Researcher: The target is a GST N-terminal domain-containing protein from a Clostridia bacterium: MLKLYGTTACPSCRRVLEFARKHNIEVEEKDISTDEQSVKEVLEIGGKRQVPLLVDESANISMYESEEIIDYLKQKYVKEDSLLD

The starting minibinder is: GELSEDTVAAVRAAIDAVEDPAVQSWLRSQFEDEESIAWLLDYVREEDDIDALRRAIGNLMAFQMGADEDGELSPEQREQLKDFLARLRAILN

Folding the sequences together gives this model.
């Protein structure tokens, strides 16, 4: 299960979501602007008051920075054919 | 098109007009380049409820700034953010 902590007011968060949507990558959105529990989770998992934060539960990985998140998703979840074409 | 130099300048002037230094600094950091300004204007254009806009942007700001004991903007900061968003809506009209 992929979780993305962020909010619609965040351009960097939107860039990650648009990439995921373009490539049909299912991501559970955790909105830190409306959900206090999601705020706590960002701080506990990532350790920073920062979004976007990606959590890949299947890989037990978390990471900040939209460009690194996009590279990770591209490498792990995007089929080779869609990248080349 | 949609993002003329005049429009970008108007948005930056609206940011500069914000009186609270923390709110102004945060807005500058989030909406520095033309792409982020375009995204902001699209967001303002699509959301009719200005209070919903203010809450969404304000909650992100409060989260990132670590504001106050419960992570909320002051009433003055919320008012200034709402005034800023109203100025952006006027630019779009």
């Amino acid at each position: 299960m992929l979780k993305l902590y962020g909010t619609t007011a965040c351009p960097s968060c939107r860039r990650v979501l648009e990439f995921a949507r373009k490539h049909n990558i299912e991501v559970e959105e955790k909105d830190i602007s409306t959900d206090e529990q999601s705020v706590k989770e960002v701080l506990e998992i990532g350790g920073k008051r920062q979004v976007p934060l990606l959590v890949d539960e299947s890989a037990n990985i978390s990471m900040y920075e939209s460009e690194e998140i996009i590279d990770y998703l591209k490498q792990k979840y995007v089929k080779e054919d869609s990248l080349l074409d | 098109g949609e993002l003329s130099e005049d429009t970008v300048a108007a948005v930056r002037a609206a940011i500069d007009a914000v009186e609270d230094p923390a709110v102004q600094s945060w807005l500058r950091s989030q909406f520095e380049d033309e792409e982020s300004i375009a995204w902001l204007l699209d967001y303002v254009r699509e959301e009719d409820d200005i209070d919903a806009l203010r809450r969404a942007i304000g909650n992100l700001m409060a989260f990132q700034m670590g504001a106050d004991e419960d992570g909320e903007l002051s009433p003055e900061q919320r008012e200034q953010l709402k005034d800023f968003l109203a100025r952006l809506r006027a630019i779009l009209n």

Modeller: All structures and binding effects here are computed, not measured.

Researcher: Do the binder replacements F31Y and L60F compromise recognition of the target?

Modeller: No, predicted recognition improves greatly. The starting design has no reliable placement. Now Tyr31, in a binder loop, hydrogen-bonds to the backbone of target Ala9 and rests against Pro11, while Phe60 in helix 4 covers target Thr7, Ala9, Cys10 and Val51. Either the new hydroxyl or the broader ring could supply the anchor. This variant becomes the template, the design that further replacements build on.

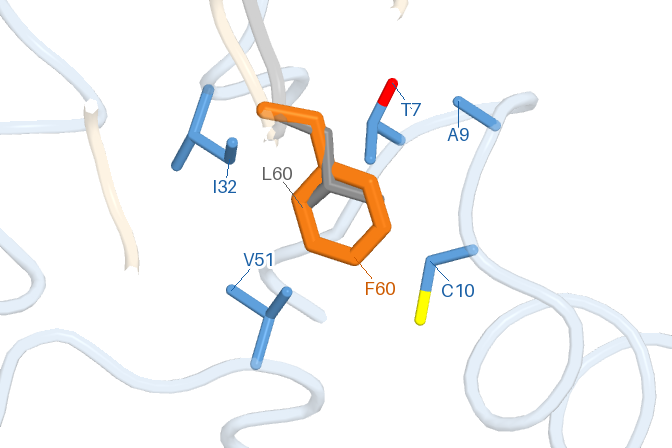
L60F beside target Thr7, Ala9, Cys10 and Val51, with the old side chain gray, the new one orange and target residues blue. Dashes in these pictures mark polar contacts in a single prediction; the text goes by what most predictions agree on, which may be fewer bonds.

Researcher: Does the Y43H, F60Y variant bind more tightly than the template?

Modeller: No, predicted binding is essentially unchanged. In helix 3, His43 gives up tyrosine's packing against target Thr8 and Ala9, and binder Glu35 loses its salt bridge to target Arg15. Tyr60 keeps phenylalanine's contacts, suggesting either ring fits. The template stays.

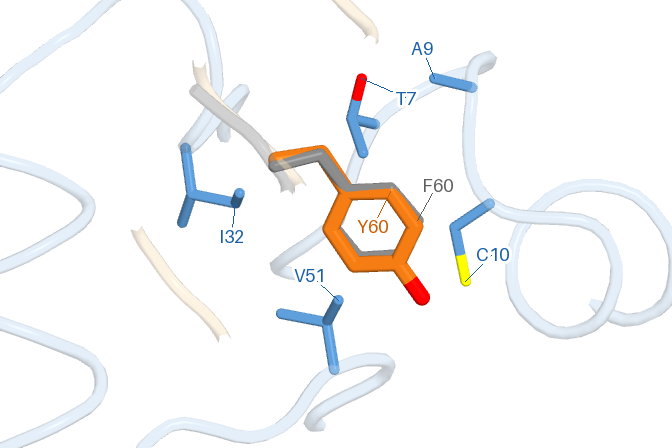
F60Y beside target Thr7, Ala9, Cys10 and Val51.

Researcher: Should S36R with N59R be avoided?

Modeller: Yes, computed binding drops. In helix 3, Arg36 only grazes target Pro11, where serine sat snugly. In helix 4, Arg59 retains asparagine's hydrogen bond to the backbone of target Ser33. Extra positive charge may suit this arginine-bearing site poorly.

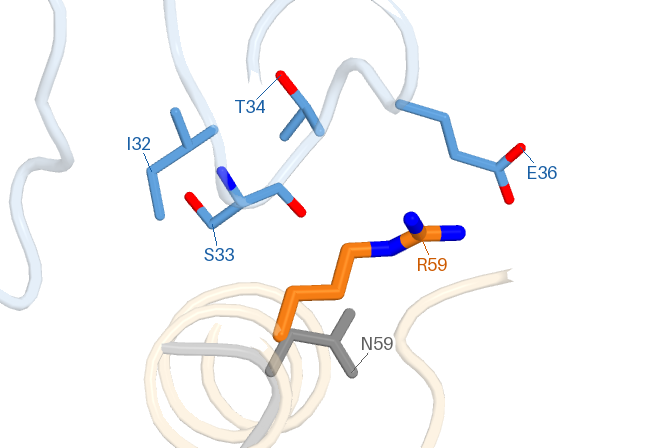
N59R near target Ile32, Ser33, Thr34 and Glu36.

Researcher: Do I57L and F63Y compromise recognition?

Modeller: Yes, modelled recognition suffers. Both lie in helix 4, where residue 57 skims target Ala9 either way. Binder Phe63 nestles among target Ile32, Val39, Val42, Arg49, Gln50 and Val51. Tyrosine adds hydrogen bonds to Arg49 and Gln50 but loses Val42, so its hydroxyl may be unwelcome in this largely nonpolar pocket.

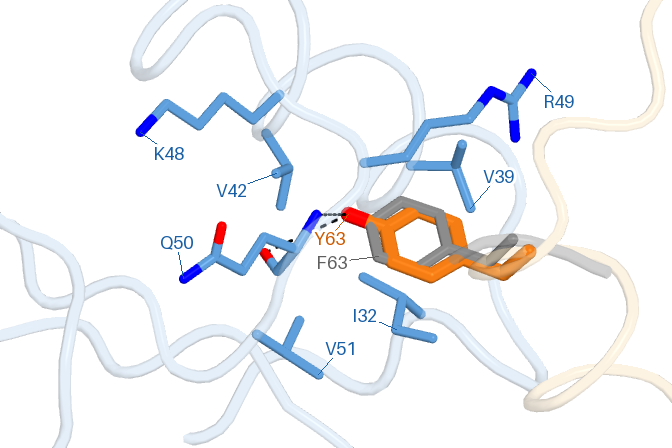
F63Y among target Ile32, Val39, Val42, Arg49, Gln50 and Val51.

Researcher: Does the F60L, F63K variant bind more tightly?

Modeller: No, predicted binding is far weaker, with no dependable docking. Both aromatic rings disappear, and burying lysine's charge among the target's valines would probably be costly.

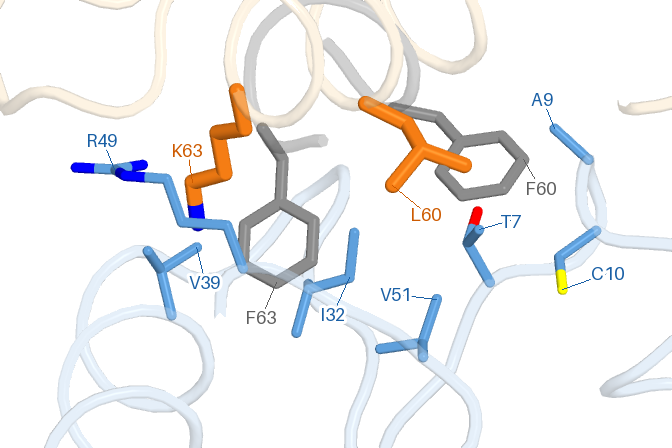
F60L and F63K laid onto the template's pose, near target Ala9, Ile32, Val39 and Val51.

Researcher: Should F63Q with G66W be avoided?

Modeller: Yes, expected binding falls sharply, and the binder's placement becomes uncertain. Polar glutamine probably fills the pocket poorly, while tryptophan may crowd the binder loop where glycine brushed target Arg49.

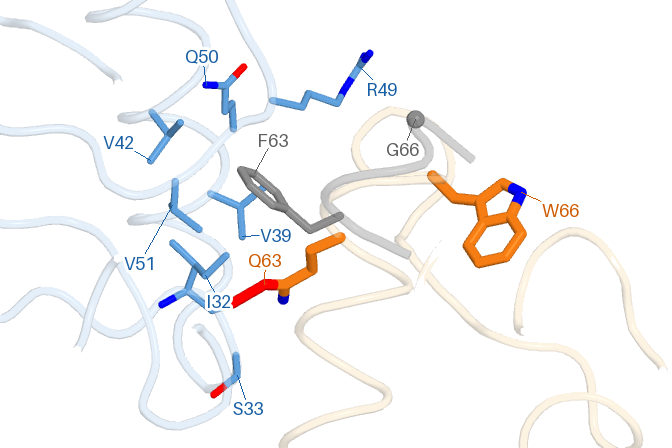
F63Q and G66W near target Ile32, Val39, Val42 and Arg49.

Researcher: Do G1D and R87N compromise recognition?

Modeller: No, predicted recognition is about the same. These positions, at the binder's N-terminus and in helix 5, make no lasting target contact before or after. Neither replacement is kept.

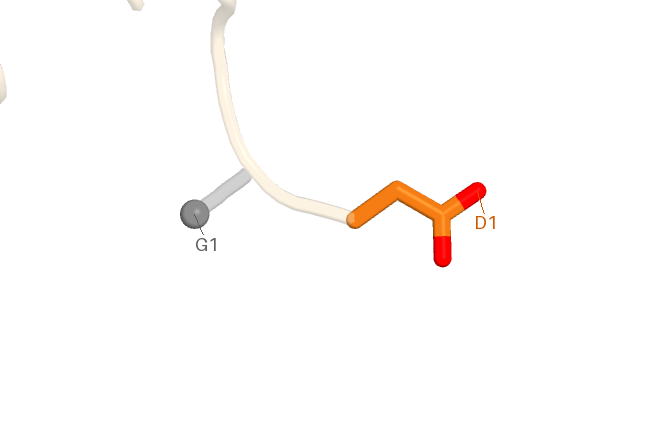
G1D, with the old binder laid onto the new pose and no target residue close enough to draw.

Researcher: Does pairing Q30G with F63Y tighten binding?

Modeller: No, computed binding is much weaker, and no convincing complex forms. Binder Gln30 only grazed target Pro11, but glycine may loosen helix 2, compounding any cost of tyrosine in the pocket.

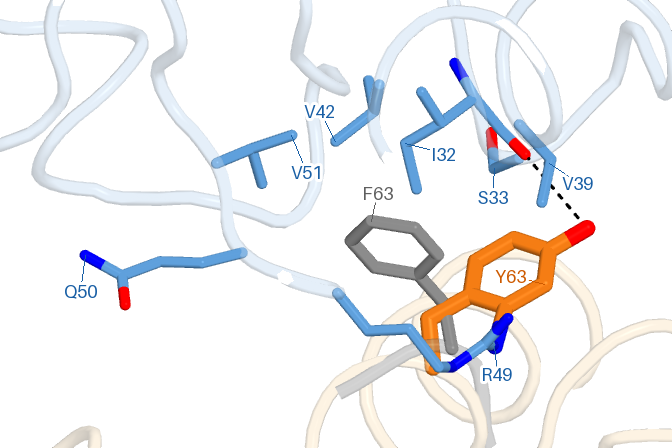
F63Y near target Ile32, Val39, Val42 and Val51.

Researcher: Should D33Y with F63W be avoided?

Modeller: Yes, modelled binding drops steeply, leaving no trustworthy arrangement. Binder loop residue Asp33 had no stable target contact, so the likelier explanation is that tryptophan is too large for Phe63's pocket.

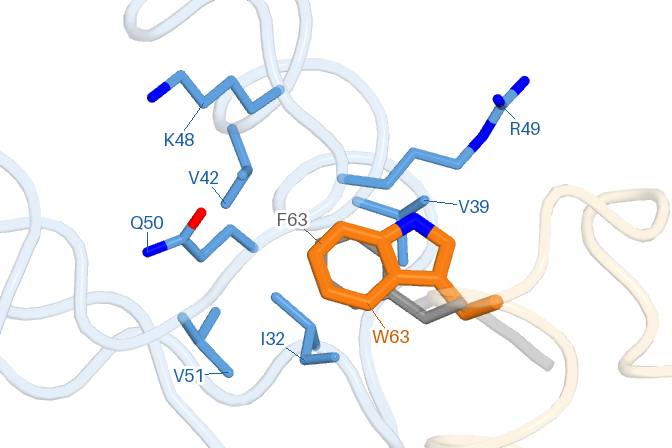
F63W among target Ile32, Val39, Val42 and Arg49.

Researcher: Do S25A and Y43F compromise recognition?

Modeller: No, predicted recognition improves greatly, and both enter the template. Phe43 lies against target Thr8 and Ala9, as tyrosine did. Elsewhere, binder Trp39 gains packing with target Arg15, Glu46 a salt bridge with target Arg14, and Ile57 packing with target Ala9. Residue 25 stays off the interface. Alanine may stabilize helix 2, or shedding the hydroxyl may let helix 3 settle better.

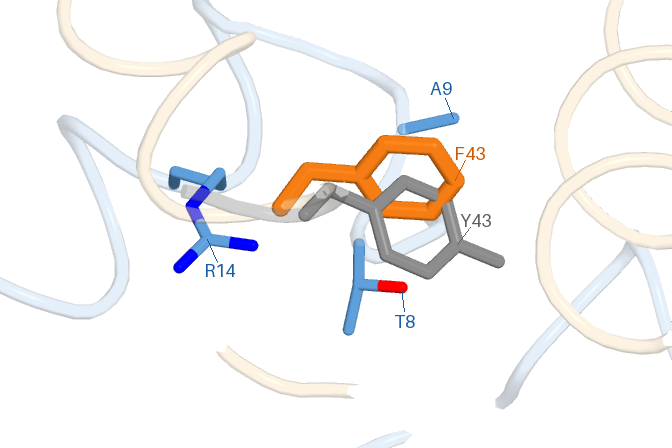
Y43F beside target Thr8, Ala9 and Arg14.

Researcher: Does the A56I, A67P variant bind more tightly than this template?

Modeller: Yes, it is predicted to, and it becomes the template. Both alanines made only glancing contact. Ile56 in helix 4 now presses against target Ser33 and hydrogen-bonds to it through its own backbone, while loop residue Pro67 leans on target Arg49. The larger side chains plausibly fill gaps, and proline may stiffen the loop.

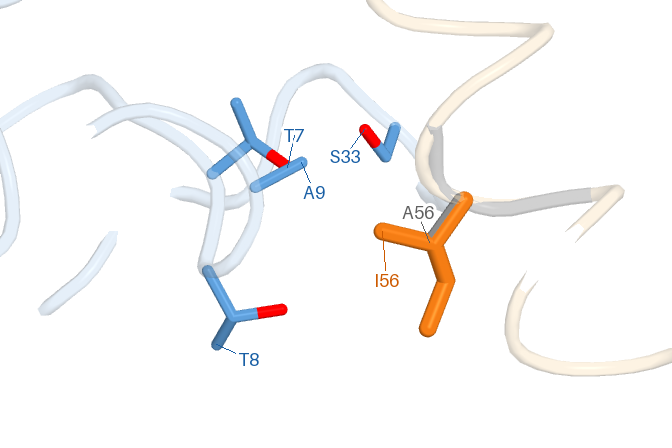
A56I near target Thr7, Thr8, Ala9 and Ser33.

Researcher: Should W39G with I57L be avoided?

Modeller: Yes, expected binding falls a long way. From helix 3, Trp39 spans target Pro11, Arg14, Arg15 and Glu18, whereas glycine scarcely reaches Arg14. Leu57 loosens contact with target Ala9, and binder Ile56 loses its hydrogen bond. Removing the broad indole ring probably matters most.

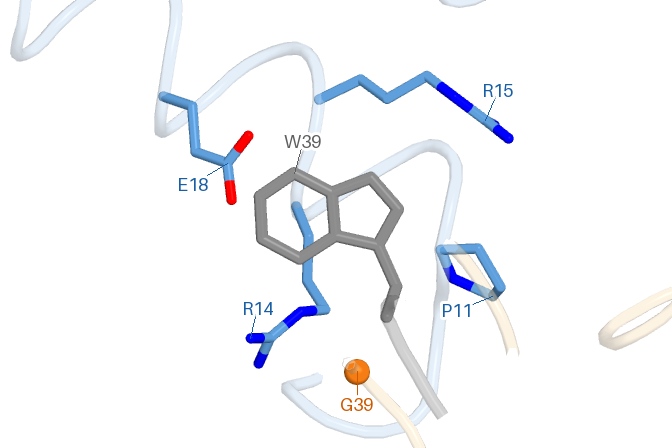
W39G beside target Pro11, Arg14, Arg15 and Glu18.

Researcher: Do E34A and G66S compromise recognition?

Modeller: Yes, severely in the predictions. Residue 34 in helix 3 still has no steady target contact, and loop residue 66 still skims target Arg49, so local contacts don't explain it. Farther away, binder Trp39 loses target Arg15 and Ile57 loses target Ala9, perhaps reflecting a shifted fit.

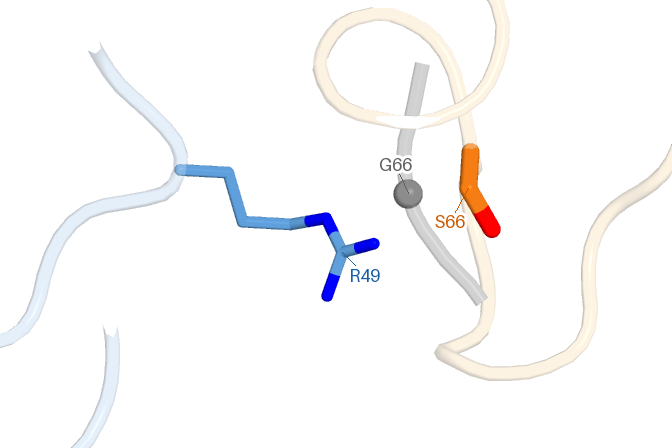
G66S near target Arg49.

Researcher: Does the S36E, F43W variant bind more tightly?

Modeller: No, computed binding is weaker. Glu36 still meets target Pro11, and Trp43 keeps the packing against target Thr8 and Ala9 while adding a hydrogen bond to Thr8. The contacts offer no clear reason for the decline.

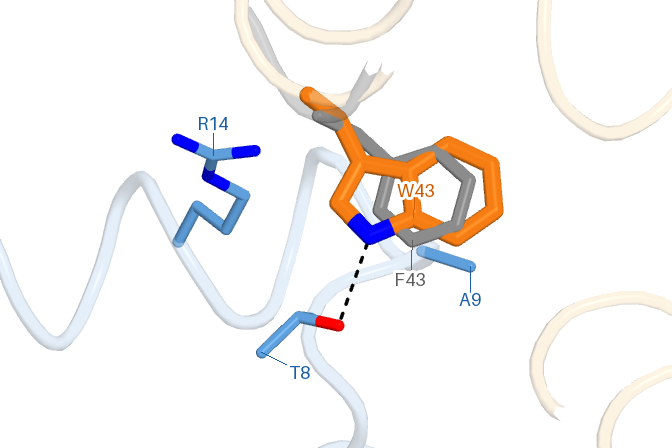
F43W beside target Thr8, Ala9 and Arg14.

Researcher: Should S36D with W39G be avoided?

Modeller: Yes, predicted binding plunges, and the binder has no well-defined position. Both original residues rested on target Pro11. Glycine removes tryptophan's wide contact surface, and both newcomers may destabilize helix 3.

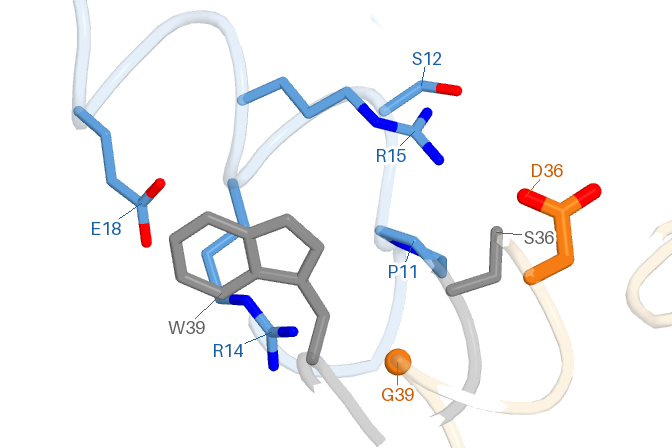
W39G and S36D near target Pro11, Arg14, Arg15 and Glu18.

Researcher: Do Q30A and Q64Y compromise recognition?

Modeller: Yes, modelled recognition declines. Before and after, residue 30 merely brushes target Pro11, and residue 64 in helix 4 target Arg49. Binder Phe60 loses contact with target Val51, however, so the harm may be indirect.

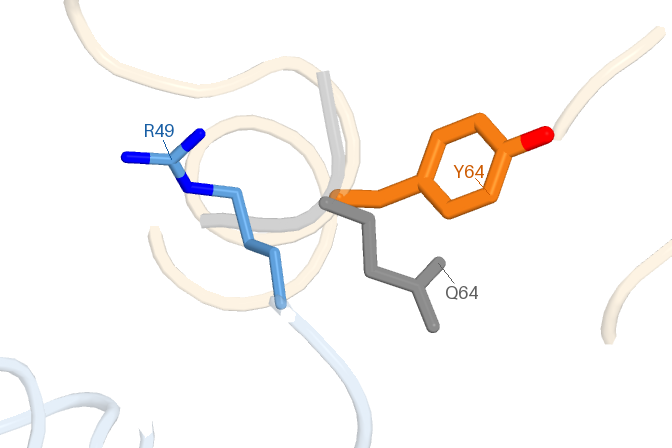
Q64Y near target Arg49.

Researcher: Does E46L with F63Q give tighter binding?

Modeller: No, expected binding is far weaker, without a credible docked structure. Leucine in helix 3 cannot reproduce Glu46's salt bridge to target Arg14, and glutamine again removes the ring that fills the nonpolar pocket.

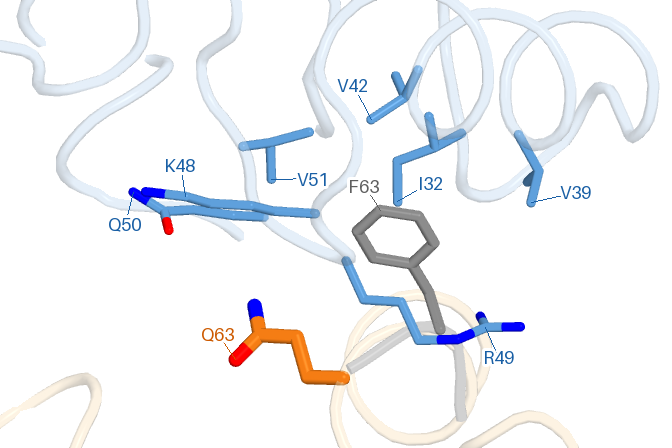
F63Q laid onto the template's pose, among target Ile32, Val39, Val42 and Val51.

Researcher: Should I57Y with F60N be avoided?

Modeller: Yes, computed binding drops heavily, and no reliable placement emerges. Small, polar asparagine probably cannot cover target Thr7, Ala9, Cys10 and Val51 as Phe60 does, and tyrosine may be too bulky where Ile57 meets target Ala9.

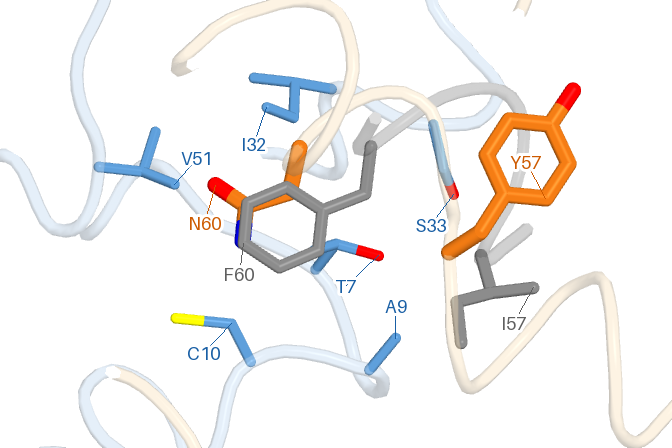
F60N and I57Y near target Thr7, Ala9, Cys10 and Val51.

Researcher: Do F43Y and N59Q compromise recognition?

Modeller: Yes, predicted recognition is much poorer. Tyr43 keeps its packing and adds a hydrogen bond to target Thr8, while the longer Gln59 touches target Ser33 but loses the hydrogen bond to its backbone. Binder Trp39 trades target Arg15 and Glu18 for Thr8 and Ala9, and binder Glu46 loses its salt bridge. The hydroxyl may displace helix 3, though either replacement could be responsible.

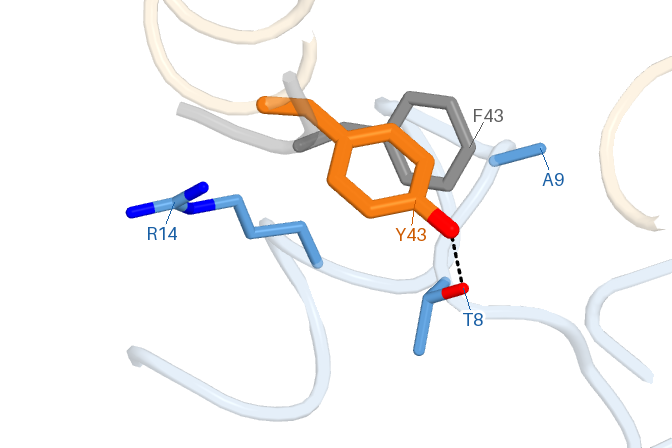
F43Y beside target Thr8, Ala9 and Arg14.

Researcher: Which design comes out best overall?

Modeller: The template carrying S25A, F31Y, Y43F, A56I, L60F and A67P, which is predicted to bind far better than the start, with a confidently modelled interface: GELSEDTVAAVRAAIDAVEDPAVQAWLRSQYEDEESIAWLLDFVREEDDIDALRRIIGNFMAFQMGPDEDGELSPEQREQLKDFLARLRAILN

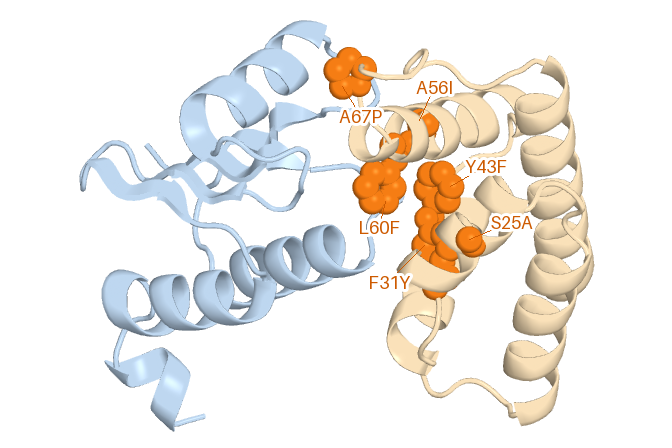
The final complex, with the target pale blue, the binder pale orange and side chains that differ from the start as orange spheres.

Researcher: What does this target want from a binder?

Modeller: The predictions favor an aromatic core. Binder Phe63 fills the pocket around target Ile32, Val39, Val42 and Val51, while Phe60, or possibly tyrosine there, covers the target's Thr7 to Cys10 loop. Binder Tyr31 hydrogen-bonds to that loop's backbone, Phe43 lies against it, and Trp39 spreads over target Pro11, Arg14, Arg15 and Glu18.

Around that core, they favor binder Glu35 and Glu46 opposite target Arg15 and Arg14, Ile56 and Asn59 at target Ser33, small Ser36 at target Pro11, and nonpolar Ile57 and Pro67 against target Ala9 and Arg49.

They disfavor polar, charged or larger residues at binder position 63, stripping the rings from 39 or 60, and replacing Gly66. Hydrogen bonds gained at 43 or 63 bring no evident net benefit. Because every variant pairs two replacements, these single-position preferences remain inferences.